A minibinder against a YbaK-like protein

A tyrosine stood out from a helix of the target, beside an exposed strand edge, offering a ring to pack against and a hydroxyl for hydrogen bonds. The target was a YbaK/aminoacyl-tRNA synthetase-associated domain-containing protein from Candidatus Uhrbacteria, and the binder had 83 residues. No measurements supported this work; every structure and binding outcome was a computed prediction.

Target sequence: MSSAPTCYEILVALLYASGCEYTLEHHEPTLTSADASRVRGVSMRTGAKAIVTKGHKTGTHYLFVMPADLKLDNAKAKAATGEGVGFAPDPFEVTGCVPGSVPPFGSLFNIKTFCDPRLSENERIHFNAGSLTDSVDMKFEDYIAIEKPILMEIGKLPTVQT

Starting design: MRRRLRRPPSDLLSEEGRERRARVFEALAEGQSEEELERLRQIARFLLQAAREGGRPGFQDLSEEEGLEIFFEVRADIEELHR

The predicted pose of the binder on its target:
Amino acid sequence: MSSAPTCYEILVALLYASGCEYTLEHHEPTLTSADASRVRGVSMRTGAKAIVTKGHKTGTHYLFVMPADLKLDNAKAKAATGEGVGFAPDPFEVTGCVPGSVPPFGSLFNIKTFCDPRLSENERIHFNAGSLTDSVDMKFEDYIAIEKPILMEIGKLPTVQT
Amino acid sequence: MRRRLRRPPSDLLSEEGRERRARVFEALAEGQSEEELERLRQIARFLLQAAREGGRPGFQDLSEEEGLEIFFEVRADIEELHR
Repeated sequence: MSSAPTCYEILVALLYASGCEYTLEHHEPTLTSADASRVRGVSMRTGAKAIVTKGHKTGTHYLFVMPADLKLDNAKAKAATGEGVGFAPDPFEVTGCVPGSVPPFGSLFNIKTFCDPRLSENERIHFNAGSLTDSVDMKFEDYIAIEKPILMEIGKLPTVQT
Repeated sequence: MRRRLRRPPSDLLSEEGRERRARVFEALAEGQSEEELERLRQIARFLLQAAREGGRPGFQDLSEEEGLEIFFEVRADIEELHR
């Protein structure tokens, strides 16, 4: 472990300093939300998927958080931010995290976080935390209290091609 | 290969909690340069601000030194989890 702090260490320190209950898990790499659900033994909807985006007009980065069984709805994302967005071309540059490992805490990266309120249907949420081998389990209520994201519907069911 | 560590709601403000963190800090900080410690103090200031804004009642009273101690306790937890 290097002497410089990692995203994972900073996140866990934030959770610990916030006083909430949480569980850390070290596991085999999880590349997709489906793999993460299988490895963790939970349904996909309890996963908090985080997508780093970049506004086409301003270049501002935004983090969109949703149940892992949803996908980003571009029209709703535009309504939320006031501009069209696309997946960030280099999310590693913004977050220092490999794809699939960005935690749902945009405040760690000094970017705004939007959270789909359907994530609140879960008492507990799960997410990879700065690596593909490390994940966090915590109460949704505590996530909201700590990160204070903007609650806005920004996801859609993936089976709809409209 | 799956290993778990559950952290219950924290007793950071108790005397026992403070003493435990101080012991972990002394054991782990000895090998750090002053430059590295200063970088970690900047991170501790960020964490304390976040805890003040979103943590449980009473956790806002953590000192800057305690923020740094928390960071080293977290490192110890992660190292143990990865063994």

At the start, the binder's N-terminal strand paired with the target's backbone at Y22, L24 and H26. Its third and fourth helices covered the target helix bearing E9, A13 and that tyrosine, Y16. Each round mutated the current lead, the best design so far, and was compared with it.

Round 1. For the I70L and R75W variant, the prediction was weaker binding. Both sites lay in the binder's fourth helix. R75 had formed a salt bridge with target E9, whereas the uncharged tryptophan found no steady partner. L70 still touched target Y16 but lost A17. Either loss could have mattered, and the starting design remained the lead.

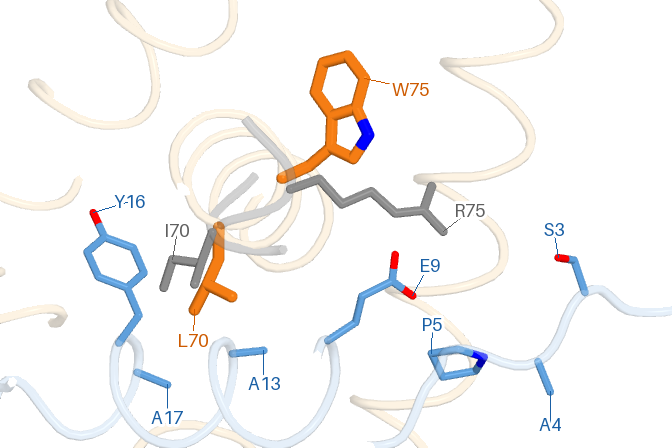
R75W and I70L near target E9, Y16 and A17, with old side chains gray, new ones orange and target residues blue. The close-ups each come from a single predicted structure, whose polar contacts are dashed; only those that persist from model to model count as bonds in the text.

Round 2. The predicted affinity conferred by G54V exceeded that of the current lead. The glycine, in the binder's third helix, had only grazed target A145, I146 and K148. Valine packed against I146, probably supplying nonpolar surface where there had been no side chain. Binder I43 and F46 also gained contacts with target I10 and L14, respectively. G54V was carried forward.

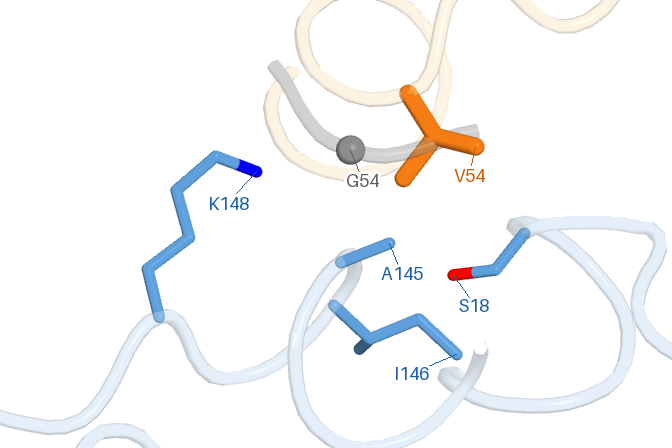
G54V beside target A145, I146 and K148.

Round 3. Consider F72I with R75I, which greatly worsened predicted binding. Binder position 72, in the fourth helix, made no steady target contact with either side chain. I75 still packed on target E9 but could reproduce neither arginine's salt bridge to it nor the hydrogen bond to the target's S3 backbone. Those polar losses were the likelier cause, though F72I was not tested alone. Both mutations were dropped.

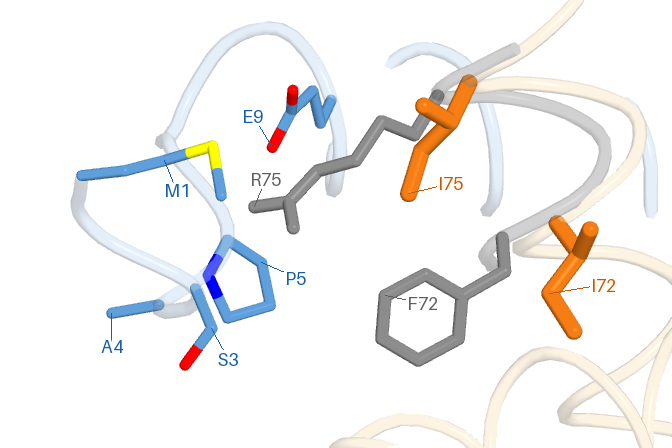
R75I and F72I with target S3, P5 and E9.

Round 4. R3Y and R7A left the binder, by prediction, about as potent as the current lead. Both lay in the binder's strand. Position 3 moved its backbone hydrogen bond from target H26 to L24, on which the tyrosine also packed. A7 replaced arginine's packing on target Y16 with a backbone hydrogen bond. The strand appeared to have slipped into another register without net benefit, and the lead stood.

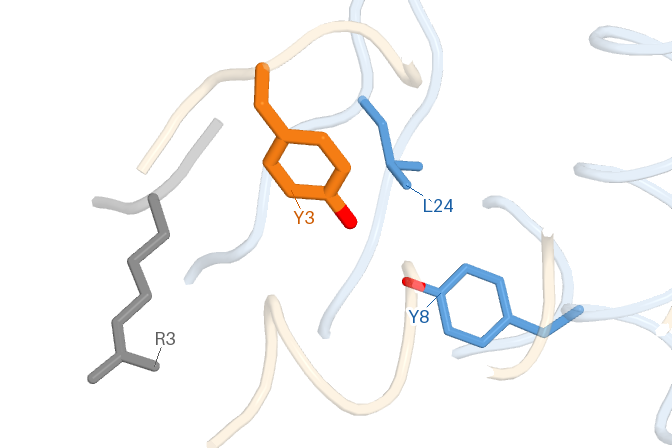
R3Y near target Y8 and L24, with the old binder laid onto the new pose.

Round 5. With R3F and L81Q, the predicted affinity stayed about where it was. Like tyrosine, phenylalanine at binder position 3 packed on target L24 and paired with its backbone instead of that of H26. At the end of the fourth helix, the polar Q81 gave up leucine's contacts with target L24 and H26. The ring may have compensated by covering L24. Neither mutation was kept.

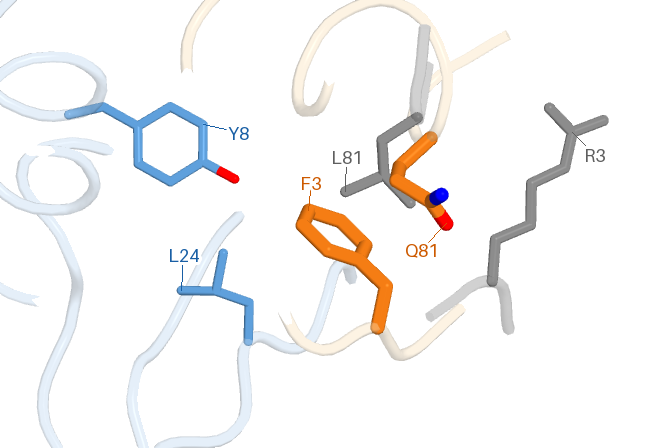
R3F and L81Q near target Y8 and L24, with the old binder laid onto the new pose.

Round 6. For the G67M variant, the prediction was roughly unchanged binding. The glycine, in the binder's fourth helix, had made no steady target contact, while methionine reached target A17. Elsewhere, binder V54 exchanged target I146 for S18, and binder H82 lost its hydrogen bond to target H26. Gains and losses may have cancelled, and the lead was retained.

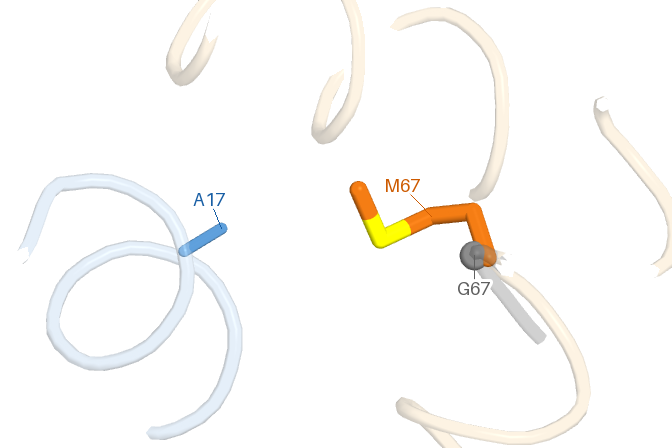
G67M beside target A17.

Round 7. The predicted affinity conferred by M1W about equalled that of the current lead. The binder's first residue had only brushed target H26 and H27, whereas tryptophan packed on both and on E28. Contacts at a presumably mobile chain end seemed to be worth little, and the mutation was set aside.

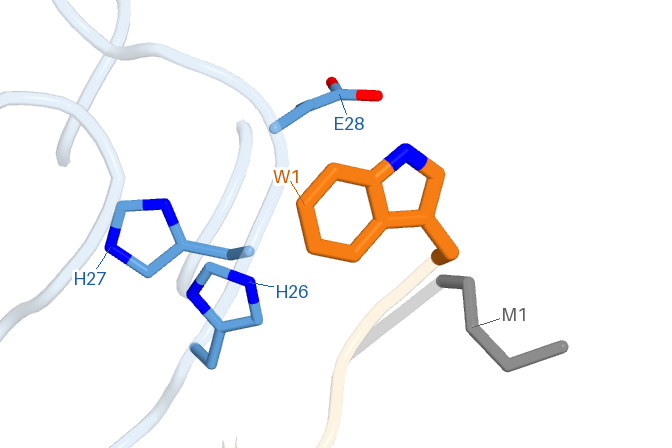
M1W against target H26, H27 and E28.

Round 8. Consider A50L with F72N, which sharply weakened predicted binding. In the binder's third helix, A50 had scarcely touched target L14. The larger leucine reached target L108, while binder I43 and F46 lost their contacts with target I10 and L14, suggesting crowding. Position 72 remained out of contact, although replacing phenylalanine with asparagine, a poor helix former, could have unsettled the binder itself. The causes could not be separated, and both mutations were discarded.

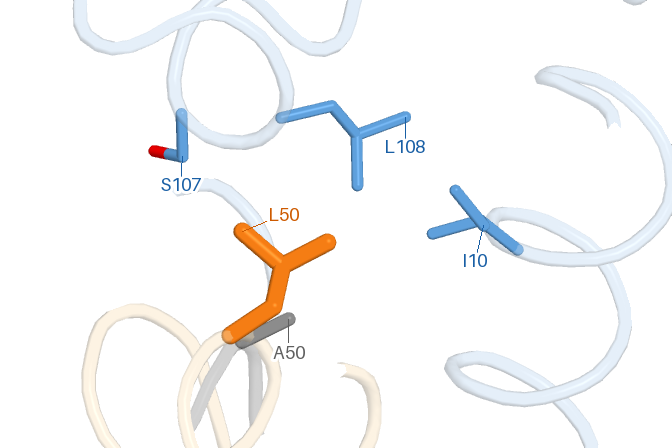
A50L near target I10, S107 and L108, with the old binder laid onto the new pose.

Round 9. F46L rendered the binder far less potent in the prediction. From the third helix, the phenylalanine had packed against target I10, L14, S107 and L108. Leucine made only glancing contact with the three nonpolar members of that group. Hydrophobicity alone was apparently insufficient, and the patch seemed to need the reach and breadth of the ring. F46 stayed.

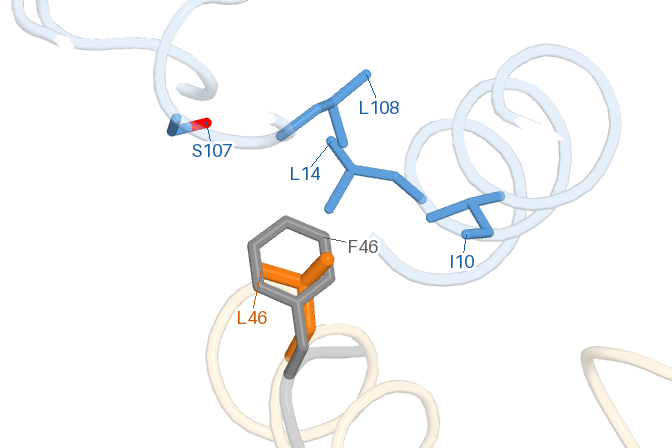
F46L among target I10, L14, S107 and L108.

Round 10. With R2E and R6T, the predicted affinity rose. In the binder's strand, T6 replaced a salt bridge to target E21 with packing on that residue and a hydrogen bond to target T23. Threonine's branched side chain also generally suits strands. In the preceding loop, E2 kept its contact with target H27 but lost a salt bridge to E25 and a hydrogen bond to the V39 backbone, and it placed like charge near E25. R6T thus offered the easier explanation, but neither mutation was isolated. Both entered the new lead.

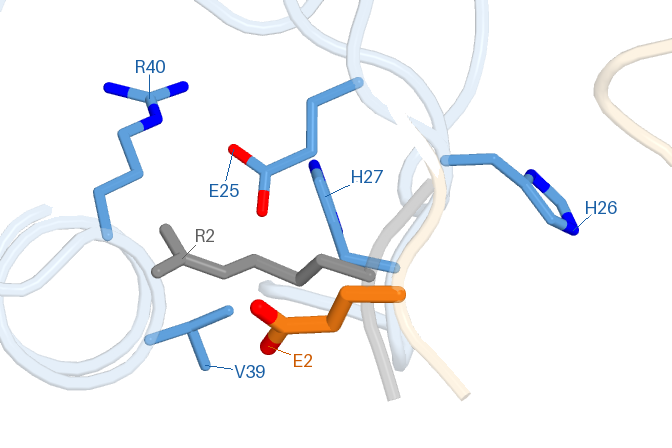
R2E near target E25, H27, V39 and R40.

Round 11. For the L13S and R75Y variant, the prediction was much weaker binding. Position 13, in the binder's first helix, had no steady target contact before or after. Y75 packed on target M1 and E9 but lacked the salt bridge to E9 and the hydrogen bond to S3, a loss that resembled round 3. The lead was unchanged.

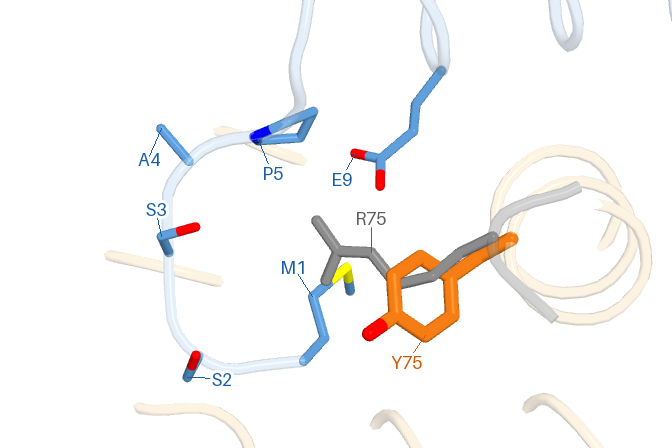
R75Y near target M1, S3 and E9.

Round 12. The predicted affinity conferred by R75Y alone trailed far behind that of the current lead. This time the tyrosine held no steady target contact. Replacing the arginine was therefore enough for a large loss without L13S, probably because a neutral phenol could not match its charged attraction to target E9. R75 was retained.

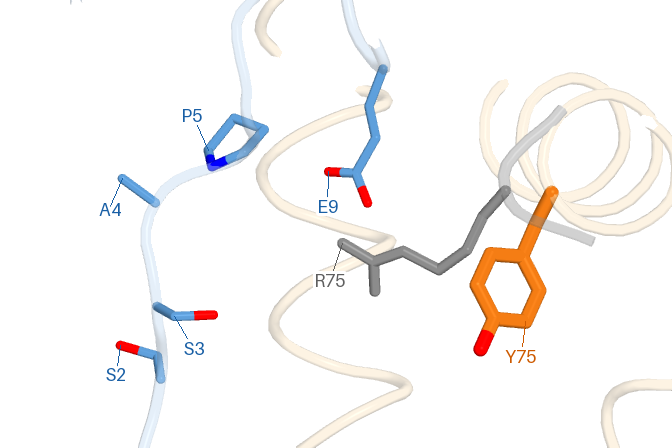
R75Y with target S3, P5 and E9.

Round 13. Consider I43A with A50L, which worsened predicted binding. Both lay in the binder's third helix. A43 kept isoleucine's contact with target P5 but no longer reached I10, while L50 packed on target L14, which alanine had only skimmed. Leucine at position 50 had now twice added a contact within a poorer design, though never as the sole mutation. The pair was rejected.

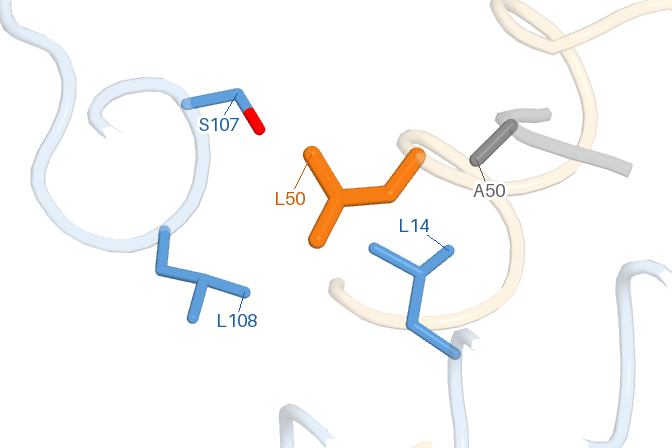
A50L near target L14, S107 and L108.

Round 14. E2R and V54R made the binder less potent in the prediction. R2 recovered its salt bridge to target E25 and its hydrogen bond to the target's V39 backbone. R54 packed on target A145 and I146, as valine had, but brought a charge to that nonpolar spot. This mismatch, along with the lost contact between binder F46 and target L108, may have contributed, though the reversal at position 2 could not be excluded. The lead kept E2 and V54.

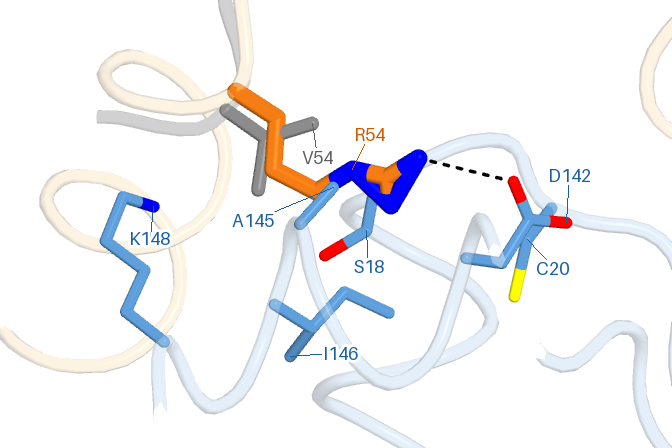
V54R near target D142, A145, I146 and K148.

Round 15. With E73R, the predicted affinity fell. The glutamate, in the binder's fourth helix, had hydrogen-bonded to target Y16, whereas arginine made no steady target contact. A carboxylate is a good acceptor for a tyrosine hydroxyl, a role that arginine cannot fill, which plausibly explained the decline. E73 was kept.

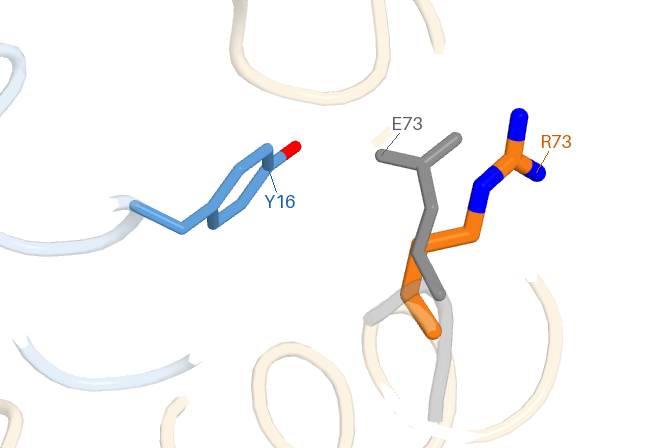
E73R beside target Y16.

Round 16. For the R75F variant, the prediction was far weaker binding. Phenylalanine packed on target M1, P5, E9 and A13, but the polar bonds to E9 and S3 were gone. The pose shifted, and binder R3 took over the pairing with target L24 from binder L5. Broader packing apparently could not replace arginine's polar anchor, and the lead stood.

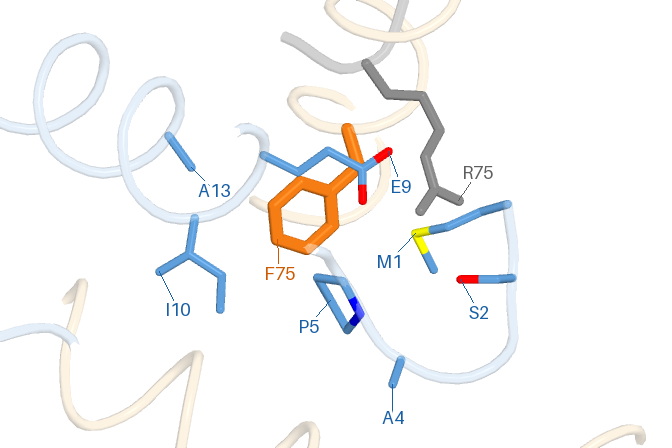
R75F among target M1, P5, E9 and A13.

Round 17. The predicted affinity conferred by P9A and L40A roughly matched that of the current lead. In the binder's first helix, P9 had packed on target G19, C20 and E21, which alanine only grazed. In the third helix, L40A removed a marginal contact with target P5. Both contacts appeared peripheral, and neither mutation was adopted.

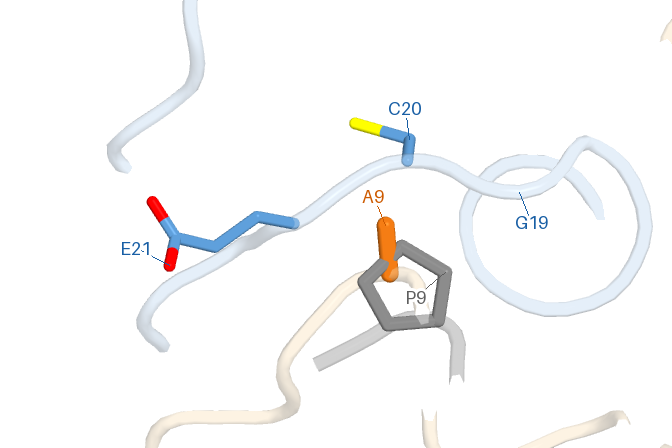
P9A beside target G19, C20 and E21.

Round 18. Consider P9A with I43A, which left predicted binding about the same. Binder A9 still packed on target C20 and E21, while A43 lost target I10 and hardly met P5. This tolerance of I43A pointed to A50L as the likelier liability in round 13, although the accompanying mutations differed. The lead was retained.

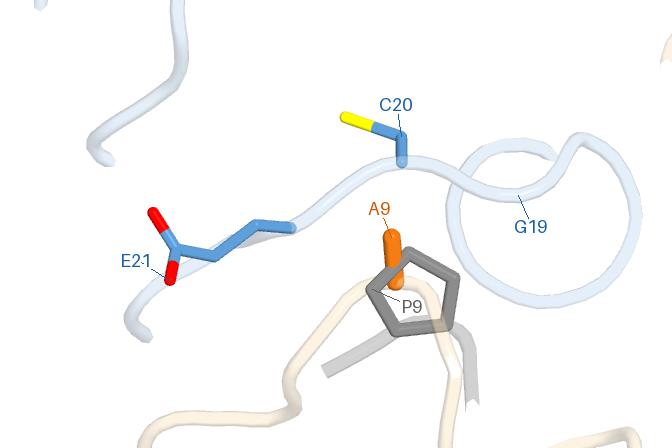
P9A with target G19, C20 and E21.

The best design was the lead from round 10, carrying R2E, R6T and G54V. It was predicted to bind far better than the starting design, with a confidently modelled interface.

Final design: MERRLTRPPSDLLSEEGRERRARVFEALAEGQSEEELERLRQIARFLLQAAREVGRPGFQDLSEEEGLEIFFEVRADIEELHR

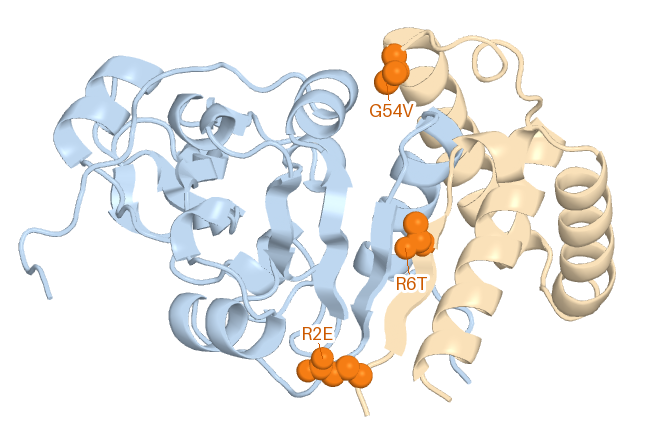
The whole final complex, with the target pale blue, the binder pale orange and side chains that differ from the start shown as orange spheres.

The predictions favored three side-chain interactions above all: arginine at binder position 75 against target E9 and the S3 backbone, phenylalanine at 46 over the target's L14 and L108 patch, and a hydrogen-bond acceptor, glutamate, at 73 facing target Y16. A compact nonpolar valine at binder position 54 suited target A145 and I146. The binder's strand paired with the target's edge from Y22 to H26, with T6 and E2 favored as a pair. Nonpolar binder residues L47, I70, V74 and I78 covered the target helix, although none was tested alone.

The predictions argued against aromatic or aliphatic replacements for binder R75, shrinking F46 to leucine, and arginine at 73. Less conclusively, they disfavored leucine at 50 and arginine at 54. Added bulk at binder positions 1, 3 and 67 brought new contacts without a predicted gain, and alanine was tolerated at 9, 40 and 43 in the pairs tried.